The binder covers a surface of the molybdate ABC transporter substrate-binding protein from Alphaproteobacteria where an exposed strand edge runs between helices and loops, mixing nonpolar patches with polar and charged side chains. All structures and binding outcomes described here are computed, and none comes from an experiment.

The target sequence is: MLDRIGRWCAALALLLGLGLSCQAAWAAGPTVLAAASLRESMNAAADAWAAKGHARPVISFAGSSALARQIEAGAPADIFVSADERWMDYLQARKLIRTATRRSFLANDIVLIAPKASPVKLAIKPGFPLARTLGSRRLAMADTNAVPAGRYGKEALQKLGVWNSVSGKIASAENVRVALAFVSRDETPLGVVYATDAKADPGVRVVGTFPRSTHTPISYPVALTARAANREAEAFRTFLISSRGKAVFARFGFRTN

The starting design, a 63-residue minibinder, is: MKREKYKVYFLPKDKPPIYLGEKEVEFKGNEAIIYNVGSQGPVWVVPRNLFNKFFKLEKVKRR

A model of the two together, with the target as the first chain:
Amino acid sequence: MLDRIGRWCAALALLLGLGLSCQAAWAAGPTVLAAASLRESMNAAADAWAAKGHARPVISFAGSSALARQIEAGAPADIFVSADERWMDYLQARKLIRTATRRSFLANDIVLIAPKASPVKLAIKPGFPLARTLGSRRLAMADTNAVPAGRYGKEALQKLGVWNSVSGKIASAENVRVALAFVSRDETPLGVVYATDAKADPGVRVVGTFPRSTHTPISYPVALTARAANREAEAFRTFLISSRGKAVFARFGFRTN
Amino acid sequence: MKREKYKVYFLPKDKPPIYLGEKEVEFKGNEAIIYNVGSQGPVWVVPRNLFNKFFKLEKVKRR
């Protein structure tokens, strides 16, 4: 009688131990910190990866500057995707990425946008009347000191000779999607965002595209963080830069390398 | 659906929390969205199942 009870208890303990091991095998997919402009495309890439039978990557979006500082502060992330090379360089210089995994795989354009219903017309060329068109109102831009879209936009406006006339008229935003929302909700008459941001929001229209010669080429690097721990992190990074992964981003208007 | 105001902290691994200021937070479907107070655009979009791994919230008394 007691021996049968003892064997049942041992079998139950063994089953509980096996059950706990099986639960550990269902851990979440890699944690990805991605630039705000990638919200739709990166989620589509994660869905495509999951449809192949992988654990779905878990993705947080913010400005590349904020993401880089969070990784420096010890954010539990496996993968970083920046909207510029500068913030990836920042982490690389601090040995916070695995340099061998770094790959630049996307490009974009900077555009001038207006609310969808706005009739405004401007040709983007040297000296164009941006300040006059704004009047007393402001130009939505991501922070022009730290945020990639803001820096690219400032470079373009400087090259075209109009930055000084508008530098006091900036409605500054923490990331490009906050800048997009200012325009989409008619809080500002104009804004500077990526072409892909404009495509993602039916509340805006493109007034004009800044010539690529007016700014540093827009480049999106991806890398594993130095503290990456998820076993599928490298495989997901490889998928993103593969022809199949790049095709997902191309559907959202990114150019691929 | 209603955005609530919180004191928001970032939670670094193996370090004390970092205060990010007062923000508005909305839980919408499978996402948590962080806004600056009075802002119309999302500052941070975080999956709900990851949110407590990155952030801690404290309620702010209303005036």
């Amino acid at each position: 009688m007691l021996d049968r009870i003892g064997r049942w208890c041992a079998a139950l303990a063994l089953l509980l131990g096996l059950g706990l091991s099986c639960q550990a095998a269902w851990a979440a997919g890699p944690t990805v910190l991605a630039a705000a402009s990638l919200r739709e495309s990166m989620n589509a890439a994660a869905d495509a990866w999951a449809a192949k039978g992988h654990a779905r990557p878990v993705i947080s979006f913010a400005g590349s500057s904020a993401l880089a500082r969070q990784i420096e502060a010890g954010a539990p992330a496996d993968i970083f995707v920046s909207a510029d090379e500068r913030w990836m360089d920042y982490l690389q210089a601090r040995k916070l990425i695995r340099t061998a995994t770094r790959r630049s795989f996307l490009a974009n354009d900077i555009v001038l946008i207006a609310p969808k219903a706005s009739p405004v017309k401007l040709a983007i060329k040297p000296g164009f009347p941006l300040a006059r068109t704004l009047g007393s109102r402001r130009l939505a831009m991501a922070d022009t000191n730290a945020v990639p879209a803001g820096r690219y936009g400032k470079e373009a406006l400087q090259k075209l000779g109009v930055w000084n006339s508008v530098s006091g008229k900036i409605a500054s935003a923490e990331n490009v999607r906050v800048a997009l929302a200012f325009v989409s909700r008619d809080e500002t008459p104009l804004g500077v965002v990526y072409a892909t941001d404009a495509k993602a929001d039916p509340g805006v229209r493109v007034v004009g595209t800044f010539p690529r010669s007016t700014h540093t080429p827009i480049s999106y690097p991806v890398a594993l963080t130095a503290r990456a721990a998820n076993r599928e992190a490298e495989a997901f990074r490889t998928f993103l830069i593969s022809s199949r992964g790049k095709a997902v981003f191309a559907r959202f208007g990114f150019r691929t390398n | 659906m209603k955005r609530e105001k919180y004191k928001v902290y970032f939670l670094p691994k193996d370090k004390p929390p970092i205060y990010l200021g007062e923000k508005e937070v909305e839980f919408k479907g499978n996402e948590a969205i962080i806004y600056n107070v009075g802002s119309q655009g999302p500052v941070w979009v975080v999956p709900r199942n990851l949110f407590n791994k990155f952030f801690k919230l404290e309620k702010v008394k209303r005036r």

Each step makes one or more substitutions in the parent sequence, meaning the best design so far, and is judged against it.

What happens with F54→E, in the binder's helix?

Predicted affinity falls. The parent's F54 rests against target T31 and P76, while the glutamate variant cannot be placed reliably on the target. A charge is probably a poor match for this largely nonpolar patch, and F54 stays.

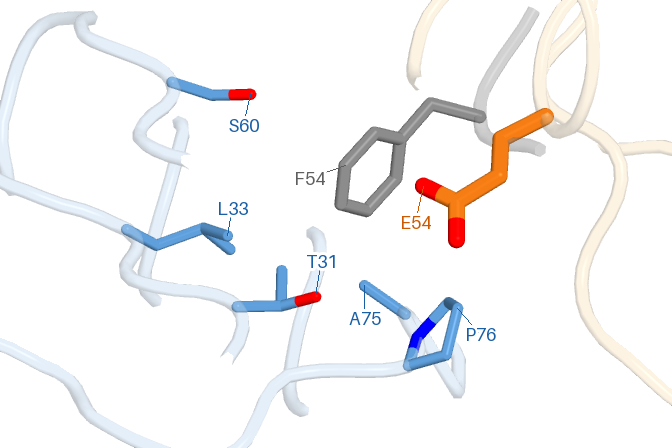
F54→E near target T31, L33 and P76, with the old side chain in gray, the new one in orange and target residues in blue. These views use one predicted model apiece and draw its polar contacts as dashes; a bond that most other predictions lack is treated as absent in the text.

How does V45→E, in the binder's fourth strand, fare?

The variant is predicted to bind worse and is set aside. Binder V45 lies against target R39 and F61 and makes a backbone-to-backbone hydrogen bond with F61. No dependable complex emerges with glutamate, despite the nearby arginine. Valine's nonpolar, strand-favoring side chain may be what supports this pairing.

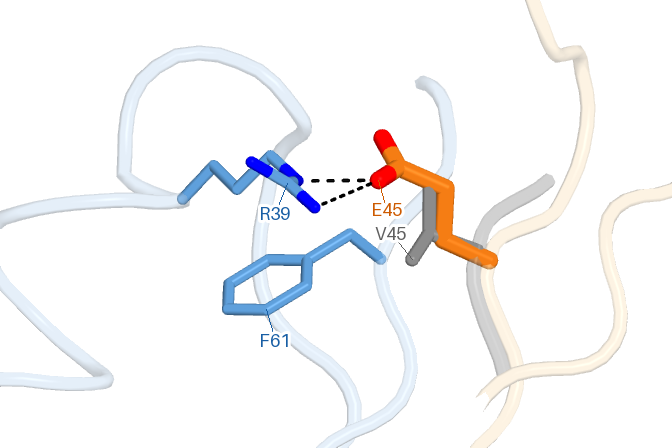
V45→E beside target R39 and F61.

What about S39→Y in a binder loop, together with V45→T?

The modelled interaction gets much weaker, and neither substitution is kept. Binder S39 only grazes target V178, whereas V45 sits on the target's strand edge. Tyrosine might crowd the loop, or threonine's hydroxyl might suit the strand site poorly, but the variant's placement is uncertain and the two effects cannot be separated.

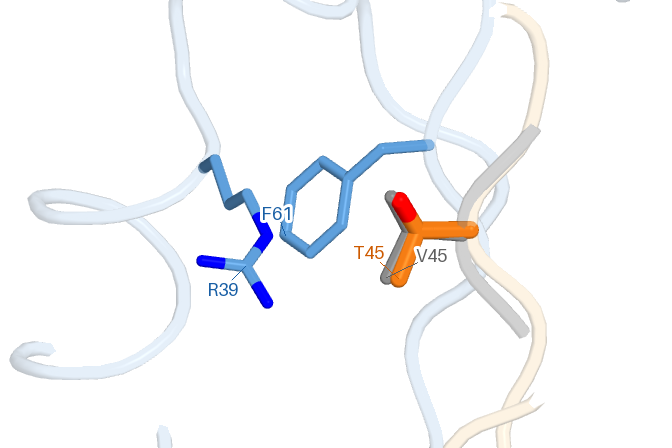
V45→T with target R39 and F61.

What does reversing a charge with E31→K, in the third strand, do?

It is computed to be strongly unfavorable. Binder E31 forms a salt bridge with target R39, and lysine would face that arginine with another positive charge. Losing the attraction, perhaps with added repulsion, plausibly explains why no clear binding mode remains. E31 is retained.

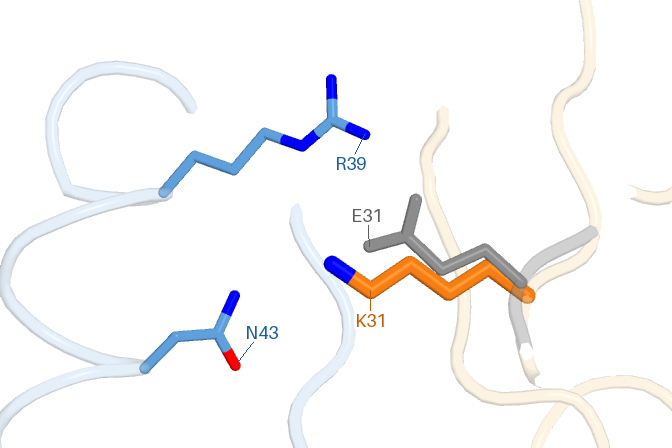
E31→K overlaid on the parent's pose, near target R39 and N43.

How does the fourth strand respond to V43→P?

Predicted affinity falls sharply, so valine stays. Binder V43 touches target E174, and its backbone hydrogen-bonds to target N175. Proline has no amide hydrogen and restricts backbone shape, so it probably distorts this stretch, although the modelled complex is too uncertain to show how.

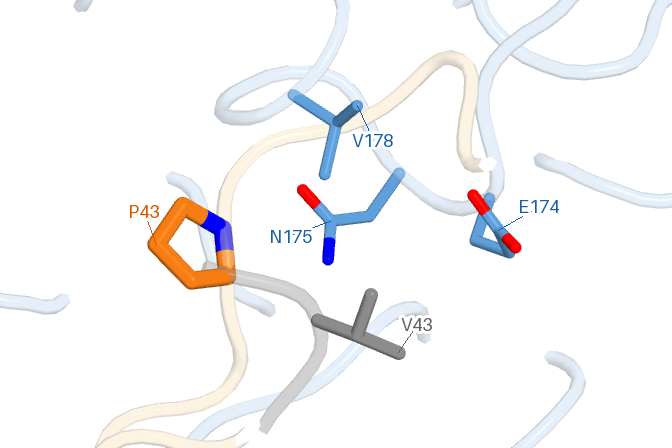
V43→P overlaid on the parent's pose, with target E174, N175 and V178.

What follows when the loop substitution N36→Q accompanies V45→E?

This step is predicted to be very damaging and is not carried forward. Binder N36 hydrogen-bonds to target E174, V45 contacts target R39 and F61, and the variant has no trustworthy placement. Because V45→E alone costs less, the longer glutamine may add harm by misplacing its amide.

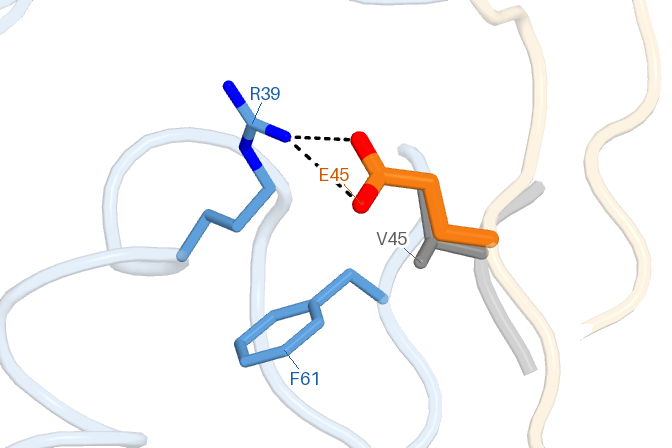
V45→E next to target R39 and F61.

And E31→D, which shortens the side chain at the same charge?

The design is predicted to bind far worse, leaving the parent sequence unchanged. With no reliable complex to inspect, the likely reason is reach: aspartate is one methylene shorter and may miss the salt bridge to target R39. Taken with the lysine result, this suggests that both charge and length matter.

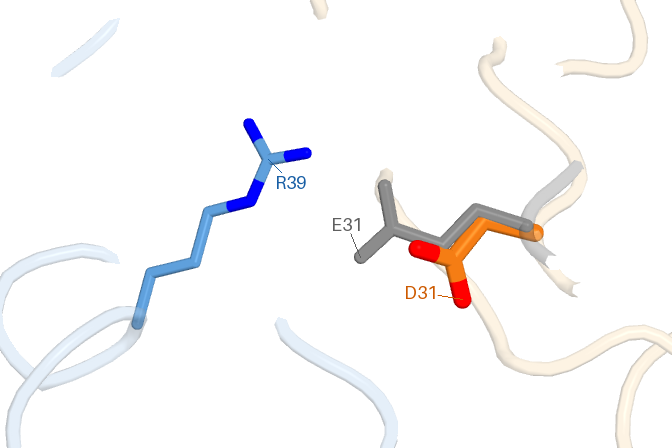
E31→D overlaid on the parent's pose, beside target R39.

What comes of pairing P42→N in the loop with W44→K in the fourth strand?

The pair is computed to be highly unfavorable and is dropped. In the parent, the backbone of P42 hydrogen-bonds to target N175, and W44 covers target A62, A66, L67 and Q70. The variant finds no convincing position. A looser loop or a partly buried charge could be responsible, but this step isolates neither.

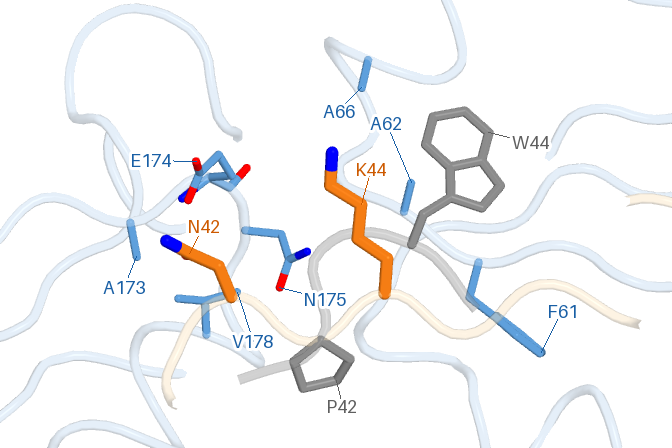
P42→N and W44→K overlaid on the parent's pose, near target A62, A66 and N175.

What is the effect of V43→H with N49→L in the helix?

Both are predicted to be tolerated, without a gain that would replace the parent sequence. Binder H43 keeps valine's contact with target E174 and its backbone bond to N175, suggesting that the backbone matters more here than the side chain. Binder N49 only brushes target V58, and leucine makes no lasting contact.

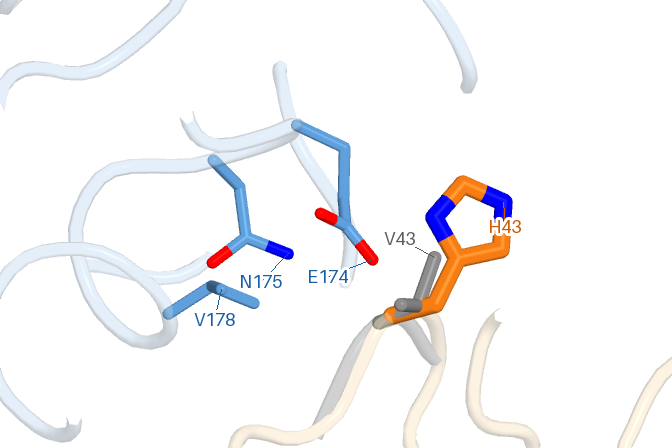
V43→H among target E174, N175 and V178.

How do the neighboring helix substitutions K53→F and F54→A turn out?

Predicted affinity is about the same, so the parent sequence stands. Binder A54 still touches target P76 but loses T31, while F53 reaches P76 where lysine had no steady contact. Binder P12 and N49 also settle against target G74 and V58, respectively. The new ring may compensate for the one removed.

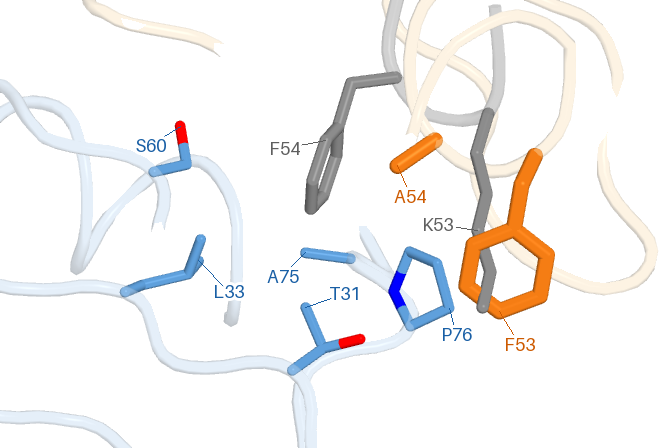
K53→F and F54→A near target T31, A75 and P76.

What does W44→Q do on its own?

Predicted affinity rises greatly, and this variant becomes the parent sequence. Glutamine gives up tryptophan's packing against target A66 and L67, keeps contact with A62, and hydrogen-bonds to target S60 and Q70. Binder P12 also comes to rest on target A73. The site appears to prefer a slim, neutral side chain that satisfies its polar groups over a bulky ring that covers them.

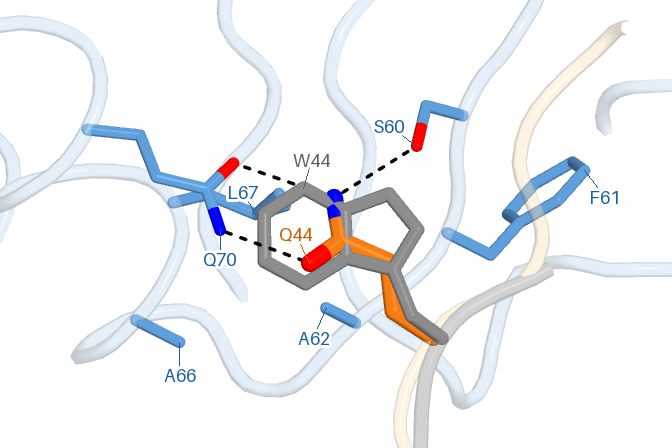
W44→Q amid target S60, A62, A66, L67 and Q70.

Where do the loop substitutions S39→D and Q40→H lead?

The modelled interaction gets stronger, and both join Q44 in the parent sequence. Binder D39 packs against target F182, which serine only skimmed. Binder H40 keeps glutamine's contact with target R185 and adds a hydrogen bond to it. The loop seems to fit the target helix more closely, though neither substitution can be credited alone.

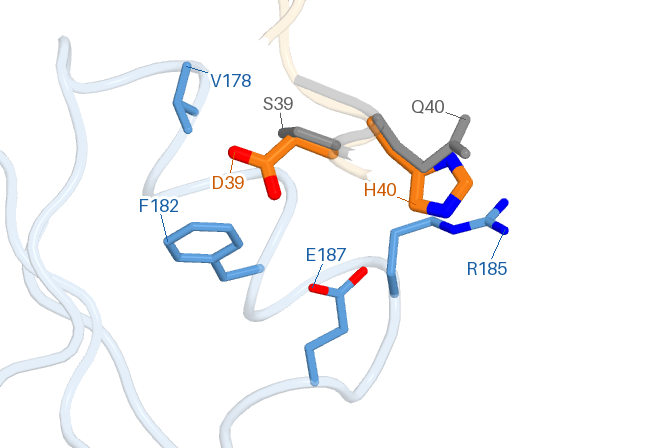
S39→D and Q40→H with target V178, F182, R185 and E187.

What happens when I33→L in the third strand is combined with V43→I?

Predicted binding is essentially unchanged, and the pair is not adopted. At binder position 33, either residue makes only glancing contact with target R39. Binder I43 preserves the contacts with target E174 and N175, while H40 switches its hydrogen bond from target R185 to E187.

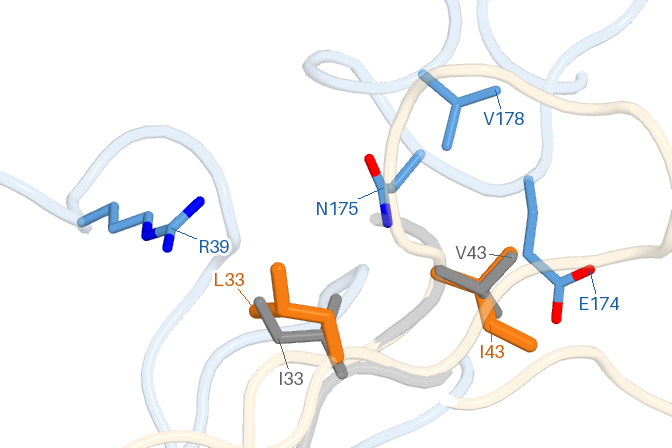
I33→L and V43→I near target R39, E174 and N175.

And if V43→I comes with the loop substitution P12→A?

This combination is computed to be neutral, so the parent sequence remains. Alanine loosens the contact that binder P12 makes with target A73, and I43 again behaves like valine at target E174 and N175. The proline's packing therefore seems to contribute little.

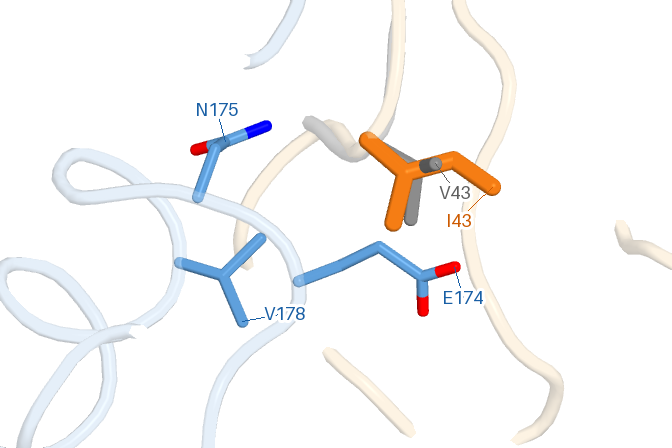
V43→I beside target E174, N175 and V178.

What does V43→I do alone?

It is predicted to be tolerated but brings no advantage, and valine is kept. The contacts with target E174 and N175 persist, as might be expected of a similar branched side chain. Binder H40 loses its hydrogen bond to target R185, which suggests that this particular bond is dispensable.

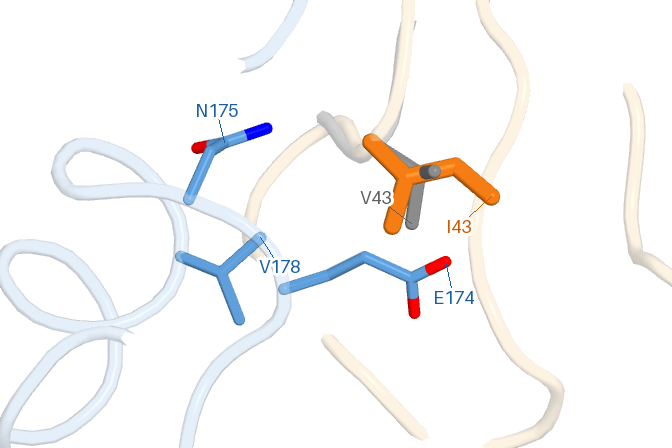
V43→I with target E174, N175 and V178.

How does the binder's loop take G41→A?

The modelled interaction becomes far weaker, so glycine stays. Binder G41 lies lightly against target R177, V178 and A181. Alanine presses on V178, and binder D39 loses its packing on target F182. The added methyl group may lift the loop away, or the turn may need backbone angles that favor glycine.

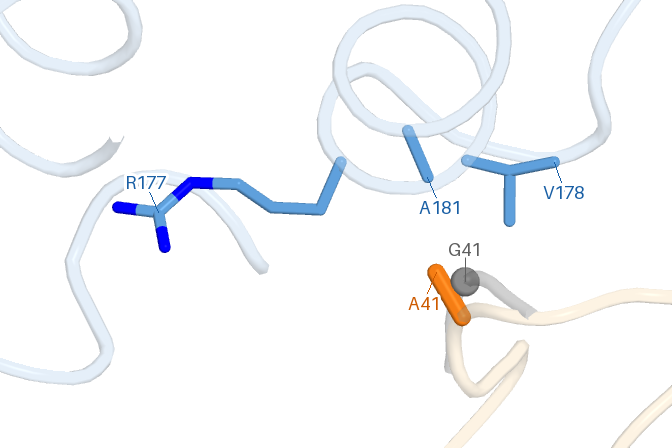
G41→A facing target R177, V178 and A181.

What results from making G41→A and V43→I together?

The variant is predicted to bind much worse and is discarded. Binder A41 again meets target V178, and I43 holds the usual contacts with target E174 and N175, but binder D39 and P12 lose their packing on target F182 and A73, respectively. The single substitutions point to alanine as the cause.

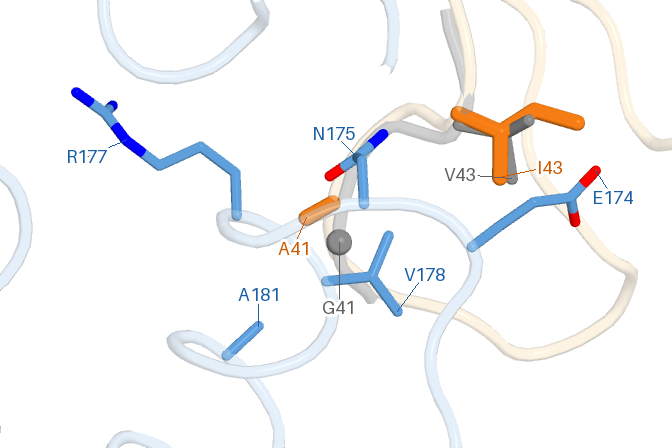
G41→A and V43→I near target E174, N175, R177, V178 and A181.

Which design comes out best overall?

It carries S39→D, Q40→H and W44→Q, has a confidently modelled interface, and is predicted to bind far better than the start.

Its sequence is: MKREKYKVYFLPKDKPPIYLGEKEVEFKGNEAIIYNVGDHGPVQVVPRNLFNKFFKLEKVKRR

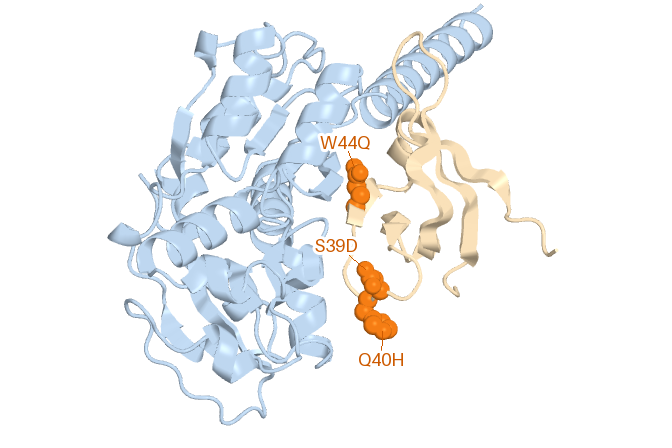
The whole final complex, with the target in pale blue, the binder in pale orange and the side chains changed from the start as orange spheres.

What does this target want from a binder?

The predictions favor a binder strand that pairs with the backbone of target F61, with valine at binder position 45 and a neutral glutamine at 44 to hydrogen-bond with target S60 and Q70. Binder positions 42 and 43 supply backbone bonds to target N175, and 43 accepts valine, isoleucine or histidine. In the preceding loop, the favored arrangement is aspartate at 39 and histidine at 40, against target F182 and R185, followed by glycine at 41. Glutamate at binder position 31 reaches target R39, and the binder's helix offers nonpolar contact to target P76.

On the binder, the predictions argue against shortening or reversing the charged side chain at 31, placing glutamate at 45 or 54, putting proline at 43, or adding even a methyl group at 41.